Our starting design is a helical minibinder of 63 residues, and its target is a DUF4240 domain-containing protein from Bacteroidota.

Here is the target: MKEEQFWKIIEQSWEDSPQIKKQRDEAKDNEESLEQLSYKLEEDITENYIKRLSKLGKEELTEFIHFLEERIYHIDRKEIHTYTDGSDDGFLYCRCFILGMGKDYYNSIDKNPSKAKFDLEAEGFGFSAYQVYEELFNEEFDRYSSHSMESCSNSNGWSE

And here is the binder: MKKSEYERRIRGDLEFLKENDEEAFKEAFKEAKKAIDADEEARKEVFRKVKELKREKKRALRQ

Backbone model:
Amino acid sequence: MKEEQFWKIIEQSWEDSPQIKKQRDEAKDNEESLEQLSYKLEEDITENYIKRLSKLGKEELTEFIHFLEERIYHIDRKEIHTYTDGSDDGFLYCRCFILGMGKDYYNSIDKNPSKAKFDLEAEGFGFSAYQVYEELFNEEFDRYSSHSMESCSNSNGWSE
Amino acid sequence: MKKSEYERRIRGDLEFLKENDEEAFKEAFKEAKKAIDADEEARKEVFRKVKELKREKKRALRQ
């Protein structure tokens, strides 16, 4: 799986709910709008996402999850934590929100962490891929991951 | 929202409210208990409401 295909699955999940996608695309930096979107992301968008992931084969879904883990790992940095203010698990859930908002939002926060918003979480989106894997294949997800999603596991992001 | 997921995920937000705003906790806990045996839409609605309250309190304590 290539990075473009990874982001396309997420973007298609938003496209499956056009009115919610419009709300996302028009939200800009409005905190109230982004908070409402965090609920829609976990609800309608995650439902769409689960349906799309459920169509993948075992190898494809494994590669998708590895991309997810790397993209969450990449934004495990002190400067992003500063603006999201999550505790250990809460910060992971905040990074799940940043990823679930899609490629453009993710890249915007990656380049300018000060645009991140306080305590917007999407645990339900972030872990749904593992639930799909276990349900489809009747086994726990493979632990040969190259990247941890745990907060502070990306040592370069927390260098002092 | 399935009952087991709801019970697991709502606990942290309720514990935060109990520790930081007991009045908000009492109201949120009452609604959370009623939703356990309700339908999935009712649990989803209560989950949002409790998370909104937690986020509001967390922001207030930050300042």
């Amino acid at each position: 799986m290539k990075e473009e295909q990874f982001w396309k699955i997420i973007e298609q999940s938003w496209e499956d709910s056009p009115q919610i996608k419009k709300q996302r695309d028009e939200a800009k930096d409005n905190e109230e709008s982004l908070e409402q979107l965090s609920y829609k992301l976990e609800e309608d968008i995650t439902e769409n996402y689960i349906k799309r992931l459920s169509k993948l084969g075992k190898e494809e879904l494994t590669e998708f999850i590895h991309f997810l883990e790397e993209r969450i790992y990449h934004i495990d940095r002190k400067e992003i934590h500063t603006y999201t203010d999550g505790s250990d698990d809460g910060f992971l859930y905040c990074r799940c929100f940043i990823l679930g908002m899609g490629k453009d939002y993710y890249n915007s926060i990656d380049k300018n962490p000060s645009k991140a918003k306080f305590d917007l979480e999407a645990e339900g989106f972030g872990f749904s891929a593992y639930q799909v894997y276990e349900e489809l294949f009747n086994e726990e997800f493979d632990r040969y991951s190259s990247h941890s999603m745990e907060s502070c596991s990306n040592s370069n992001g927390w260098s002092e | 929202m399935k009952k087991s997921e709801y019970e697991r995920r709502i606990r942290g937000d309720l514990e935060f409210l109990k520790e930081n705003d007991e009045e908000a906790f009492k109201e949120a806990f009452k609604e959370a208990k009623k939703a356990i045996d309700a339908d999935e839409e009712a649990r989803k609605e209560v989950f949002r409401k409790v998370k909104e309250l937690k986020r509001e309190k967390k922001r207030a304590l930050r300042q």

The binder lays its third helix across an acidic surface. Its Lys44, Arg48 and Lys51 sit around the target's Tyr39 and Glu43, while its Lys54, Arg55, Lys58 and Arg62 follow a target loop from Phe118 to Glu121. From the first helix, Arg8 and Arg9 reach the target's Glu123.

Every structure and outcome we will discuss is computed, with nothing measured at the bench. Each variant makes one substitution in the best binder so far, which we call the parent.

## Arg48→Glu

Arg48, in the binder's third helix, rests on the target's Tyr39 and forms a salt bridge with Glu43, though it also lies near the positive Lys40. The binder with Arg48→Glu is predicted to bind far less avidly than the parent. It cannot be placed reliably, so we have no new contacts to inspect. Presumably, attraction to Glu43 has become repulsion.

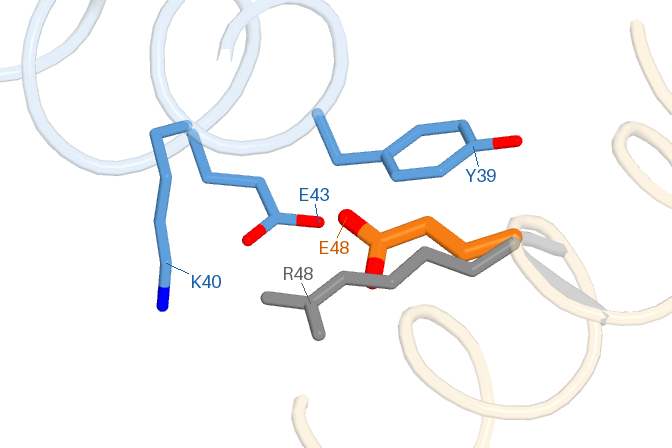
Arg48→Glu laid onto the parent's pose, with the old side chain gray, the new one orange, and target residues Tyr39, Lys40 and Glu43 blue. The close-ups each come from a single predicted structure, whose polar contacts are dashed; only those that persist from model to model count as bonds in the text.

## Arg9→Lys

In the first helix, Arg9 pairs with the target's Glu42 and Glu123. With Arg9→Lys, the modelled binder holds the target far less firmly. Lysine keeps Glu42 but loses Glu123, and the binder's Lys54 loses its salt bridges. Positive charge alone seems insufficient here; how the side chain fits may matter more.

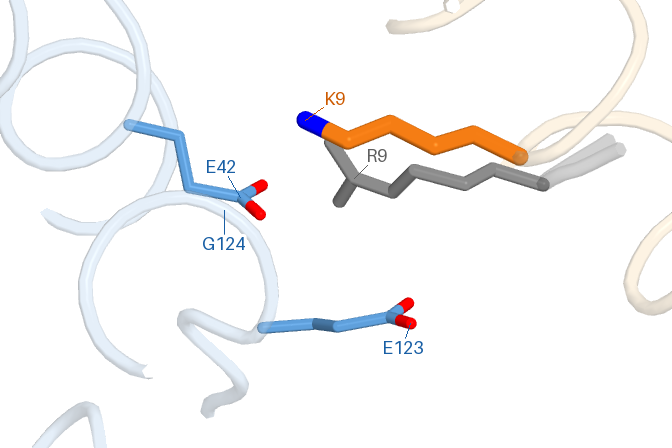
Arg9→Lys beside the target's Glu42, Glu123 and Gly124.

## Glu52→Lys

Glu52, in the third helix, touches the target's Tyr39 and sits near its Glu35. Against the parent, Glu52→Lys is computed to bind better. Lysine forms a salt bridge with Glu35, so the likely gain is a repulsion turned into an attraction. We carry this substitution forward.

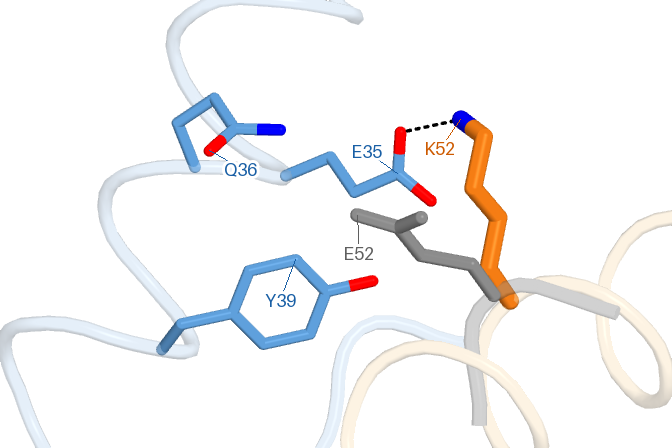
Glu52→Lys with the target's Glu35, Gln36 and Tyr39.

## Arg9→Tyr

Now an aromatic ring replaces the arginine that bridges the target's Glu42 and Glu123. We expect the binder with Arg9→Tyr to bind less avidly than the parent. Tyrosine lies against the target's Glu123 and Gly124 and hydrogen bonds to Gln131. Those contacts apparently do not repay the lost salt bridges and the departure from Glu42.

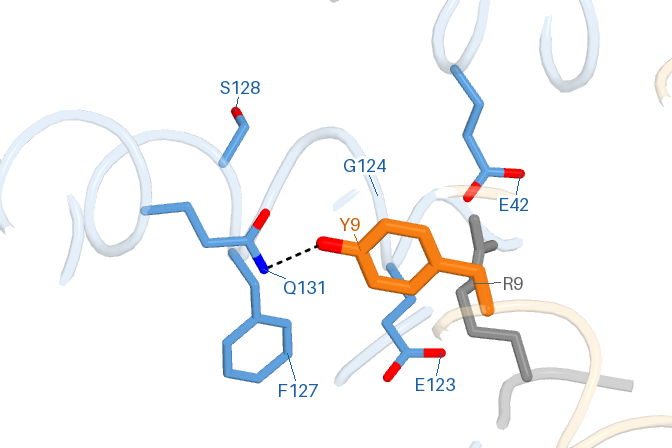
Arg9→Tyr among target residues including Glu42, Glu123, Gly124 and Gln131.

## Glu5→Met

Glu5, in the first helix, has no lasting contact with the target. With Glu5→Met, the predicted hold is far weaker. Methionine only grazes the target's Glu42 and Ile50, while the binder's Arg9 and Lys54 lose salt bridges to Glu123 and Asp119, respectively. The cost may be indirect, since the local contacts do not explain it.

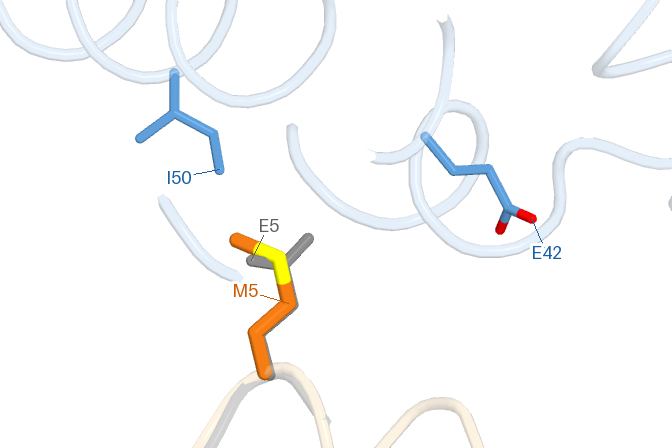
Glu5→Met near the target's Glu42 and Ile50, with the parent laid onto the new pose.

## Lys51→Arg

Lys51, midway along the third helix, pairs with the target's Glu121. Compared with the parent, Lys51→Arg improves predicted binding. The pose shifts, and arginine lies on the target's Tyr39, bridges Glu42 and Glu123, and hydrogen bonds to the backbone of Glu121. Its broad guanidinium group probably joins partners that lysine cannot reach together. Meanwhile, the binder's Arg9 gives up its bridge to Glu123. This variant becomes the parent.

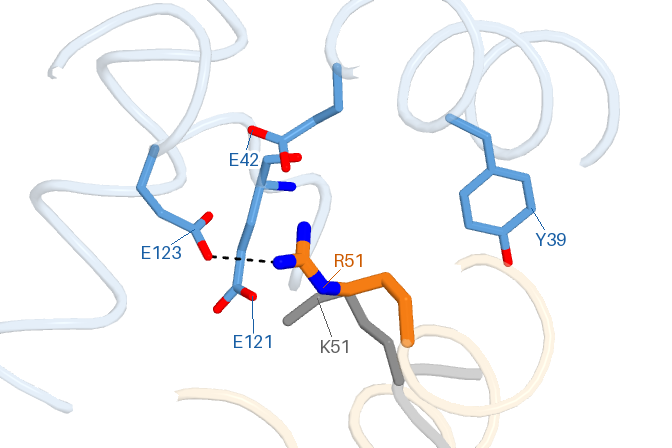
Lys51→Arg with the target's Tyr39, Glu42, Glu121 and Glu123.

## Lys58→Met

Farther along that helix, Lys58 pairs with the target's Asp85 and Glu121 and leans on Asp119. The binder with Lys58→Met is expected to bind far less avidly than the parent. Methionine touches the target's Gly86 and Asp119 but cannot form salt bridges. Since the side chains are similar in size, the missing charge is the likely cause.

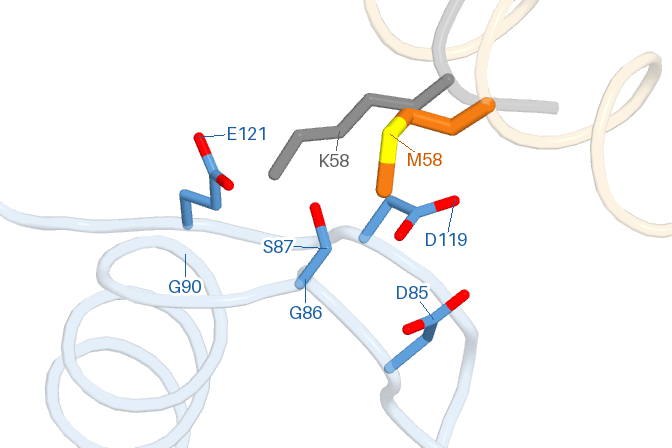
Lys58→Met among target residues including Asp85, Gly86, Asp119 and Glu121.

## Phe47→Tyr

Phe47, in the third helix, now nestles against the target's Tyr39, Glu42 and Glu43. With Phe47→Tyr, the binder is predicted to hold on less firmly. Tyrosine hydrogen bonds to Glu42 but leaves the other neighbours, and the binder's Arg9 loses its bridge to that glutamate. Accommodating the hydroxyl may spoil the ring's fit.

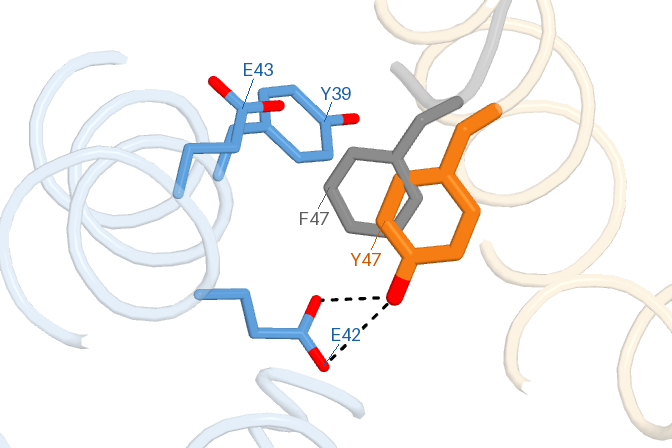
Phe47→Tyr beside the target's Tyr39, Glu42 and Glu43.

## Arg48→Phe

We return to Arg48, which covers the target's Tyr39 and pairs with Glu43. Relative to the parent, Arg48→Phe has worse computed binding. The ring contacts the target's Tyr39, Glu42 and Glu43, and the binder shifts. Aromatic packing seems a poor exchange for the salt bridge, even with the repulsion from the target's Lys40 removed.

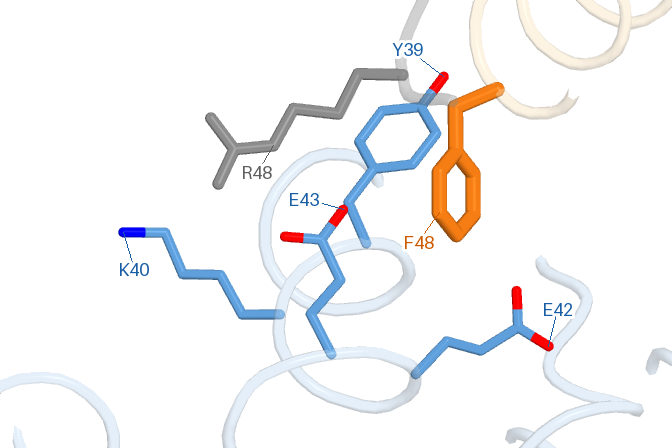
Arg48→Phe with the target's Tyr39, Lys40, Glu42 and Glu43.

## Lys54→Ile

Lys54 links the third helix to the target loop through a salt bridge with Glu121. The binder with Lys54→Ile is predicted to bind far less avidly than the parent. Isoleucine finds no stable partner, probably because it has neither the reach nor the charge for this acidic loop.

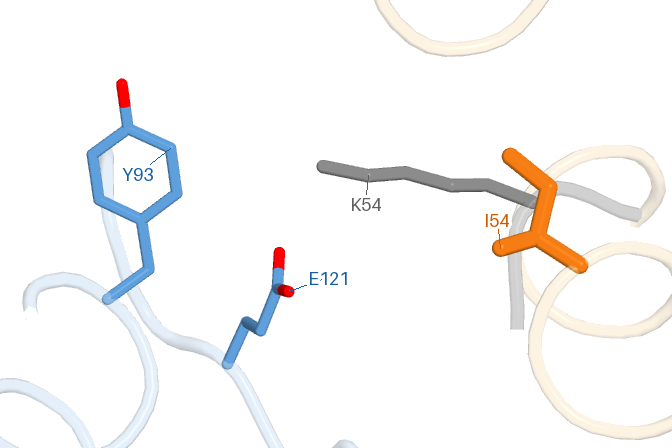
Lys54→Ile with the target's Tyr93 and Glu121.

## Arg62→Pro

At the end of the third helix, Arg62 lies against the target's Phe118 and pairs with Asp119. With Arg62→Pro, the modelled grip is weaker. Proline keeps neither contact, which plausibly explains the loss. Lacking a backbone amide hydrogen, it may also fray the helix end.

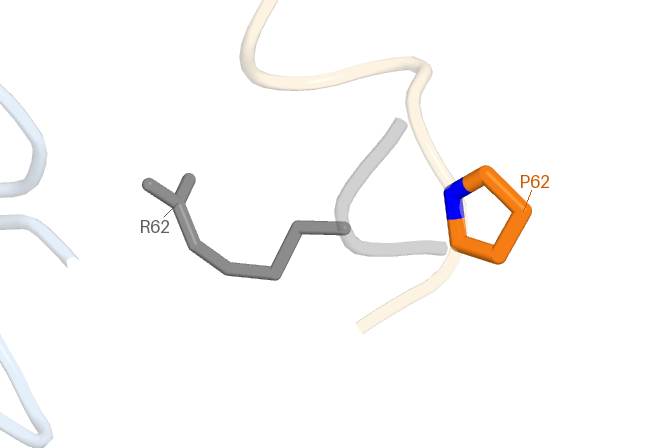
Arg62→Pro, with the parent laid onto the new pose and no target residue near enough to draw.

## Lys54→Phe

Here a large ring replaces the lysine paired with the target's Glu121. Against the parent, Lys54→Phe is computed to bind far worse. Phenylalanine does reach the target's Asp119, but the salt bridge is gone and the pose moves. Taken with isoleucine, this suggests that hydrophobic bulk cannot stand in for charge here.

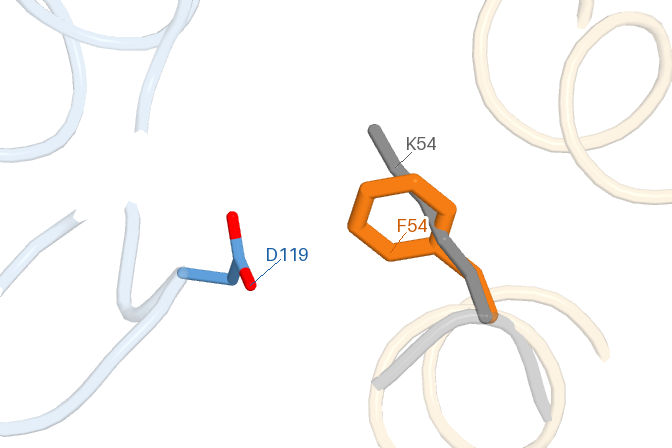
Lys54→Phe beside the target's Asp119, with the parent laid onto the new pose.

## Arg51→Glu

The binder's Arg51 ties together the target's Tyr39, Glu42, Glu123 and the backbone of Glu121. We expect the binder with Arg51→Glu to bind far less avidly than the parent. That network disappears, leaving a negative charge near Glu121. Lost attraction and new repulsion probably both contribute.

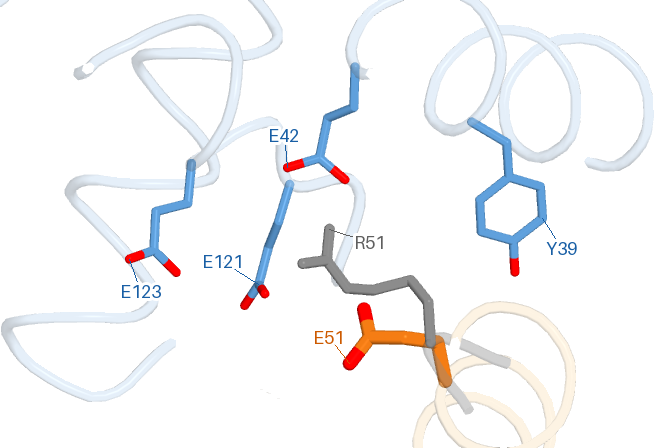
Arg51→Glu among the target's Tyr39, Glu42, Glu121 and Glu123.

## Arg62→Tyr

Back at the helix end, Arg62 engages the target's Phe118 and Asp119. With Arg62→Tyr, the binder is predicted to hold the target far less firmly. Tyrosine still touches Phe118, but the bridge to Asp119 is lost and the pose shifts. As with proline, the missing charge may matter, though the contacts do not explain why tyrosine costs more.

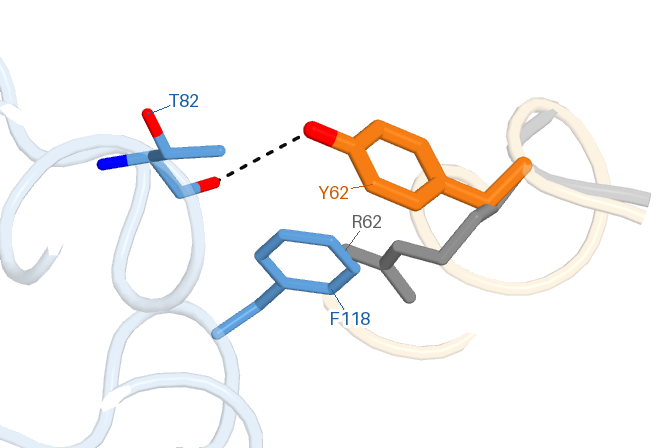
Arg62→Tyr near the target's Thr82 and Phe118, with the parent laid onto the new pose.

## Arg9→Leu

In the current parent, Arg9 engages the side chain and backbone of the target's Glu42 and touches Gly124. Compared with that parent, Arg9→Leu gives better predicted binding. Leucine settles against the target's Glu42 and Glu123, presumably along their nonpolar stems. With the binder's Arg51 now pairing with both acids, fit may count for more than charge at position 9. Remember, though, that lysine and tyrosine were tried before Arg51 arrived. We carry leucine forward.

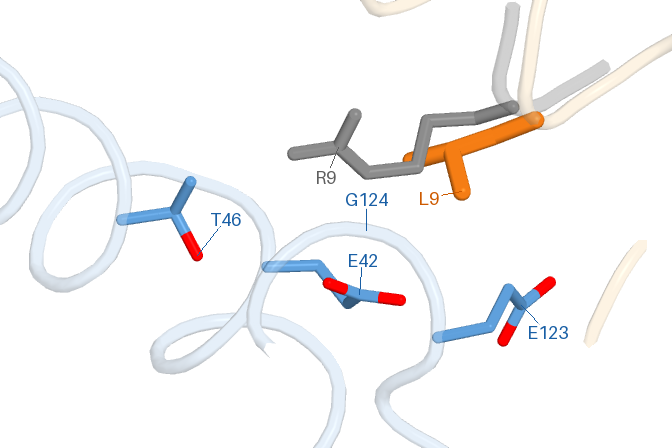
Arg9→Leu with the target's Glu42, Thr46, Glu123 and Gly124.

## Glu56→Ala

Glu56 is in the third helix but has no consistent partner on the target. The binder with Glu56→Ala is expected to bind about as avidly as the parent. Alanine finds no partner either, suggesting that this position lies outside the interface. We keep the parent.

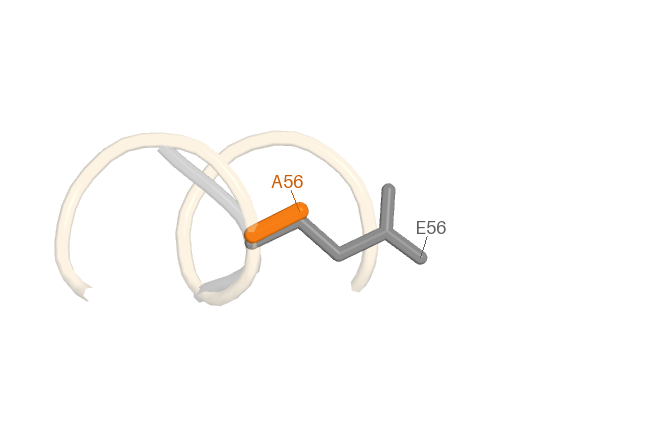
Glu56→Ala, with no target residue close enough to draw.

## Arg48→Ile

This variant puts a branched hydrocarbon where Arg48 meets the target's Tyr39 and Glu43. With Arg48→Ile, the modelled binder holds on less firmly. Isoleucine keeps Tyr39 but loses the salt bridge, and the binder's neighbouring Phe47 comes away from Tyr39 and Glu43. All the replacements so far point to a need for positive charge here.

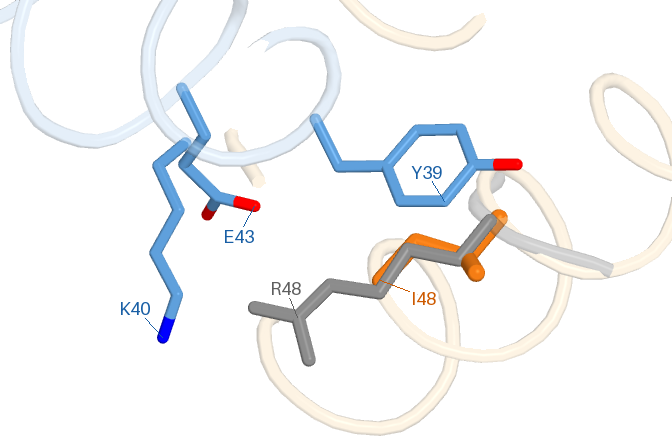
Arg48→Ile beside the target's Tyr39, Lys40 and Glu43.

## Met1→Asn

Met1, in the loop at the binder's N-terminus, rests on the target's Glu43. Relative to the parent, Met1→Asn is computed to bind worse. Asparagine makes no lasting contact, and the binder's Arg51 loses its bridge to the target's Glu123. The longer, nonpolar methionine may help steady this edge of the interface.

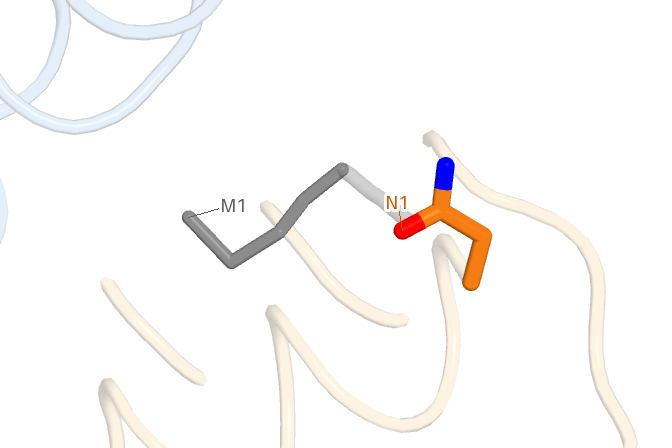
Met1→Asn, with the parent laid onto the new pose and no target residue near enough to draw.

## Lys52→Glu

The binder's Lys52 pairs with the target's Glu35, and this substitution restores the starting residue. The binder with Lys52→Glu is predicted to bind less avidly than the parent. Acid again faces acid, supporting the idea that charge pairing matters here even after the other changes.

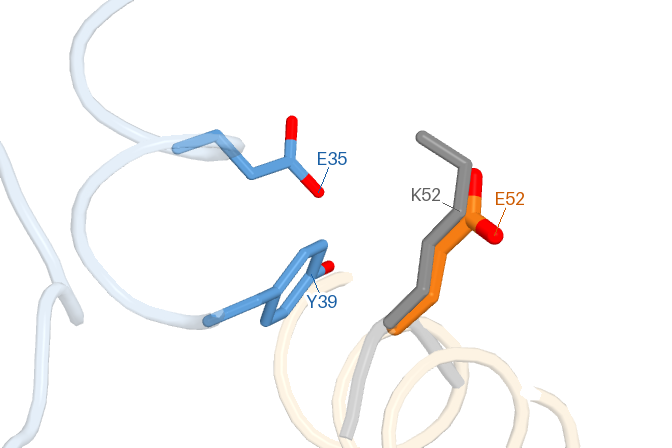
Lys52→Glu with the target's Glu35 and Tyr39.

## What this target wants

The best design carries Arg9→Leu/Lys51→Arg/Glu52→Lys. It is predicted to bind far better than the starting design, with a confidently modelled interface.

Here is its sequence: MKKSEYERLIRGDLEFLKENDEEAFKEAFKEAKKAIDADEEARKEVFRKVRKLKREKKRALRQ

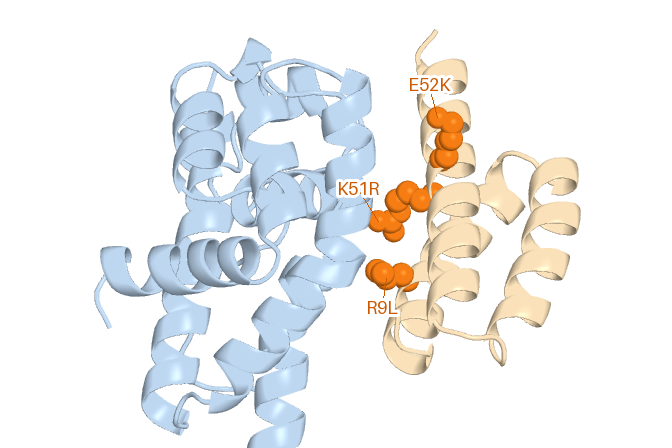
The whole final complex, with the target pale blue, the binder pale orange, and side chains that differ from the start as orange spheres.

So what do we take away? The predictions favor a helix of long, positive side chains, each facing particular acids on the target. At the center, the binder's position 51 does best with arginine, which joins the target's Glu42 and Glu123 while lying on Tyr39. Beside it, the binder's Arg48 and Lys52 meet the target's Glu43 and Glu35. Farther along, the binder's Lys54 pairs with the target's Glu121, Lys58 with Asp85 and Glu121, and Arg62 with Asp119. The binder's Arg55 is also well connected, though no variant tests it.

Around those charges, the predictions favor well-fitted nonpolar side chains on the binder: phenylalanine at 47, methionine at 1 and, at least with Arg51 present, leucine at 9. Position 56 tolerates alanine, but the cost of methionine at 5 warns us that a residue without contacts is not always free to change.

Finally, the predictions favor keeping acids away from binder positions 48, 51 and 52, avoiding tyrosine at 9 and 47, and preserving the salt bridges at 48, 54, 58 and 62 rather than trading them for hydrophobic contact.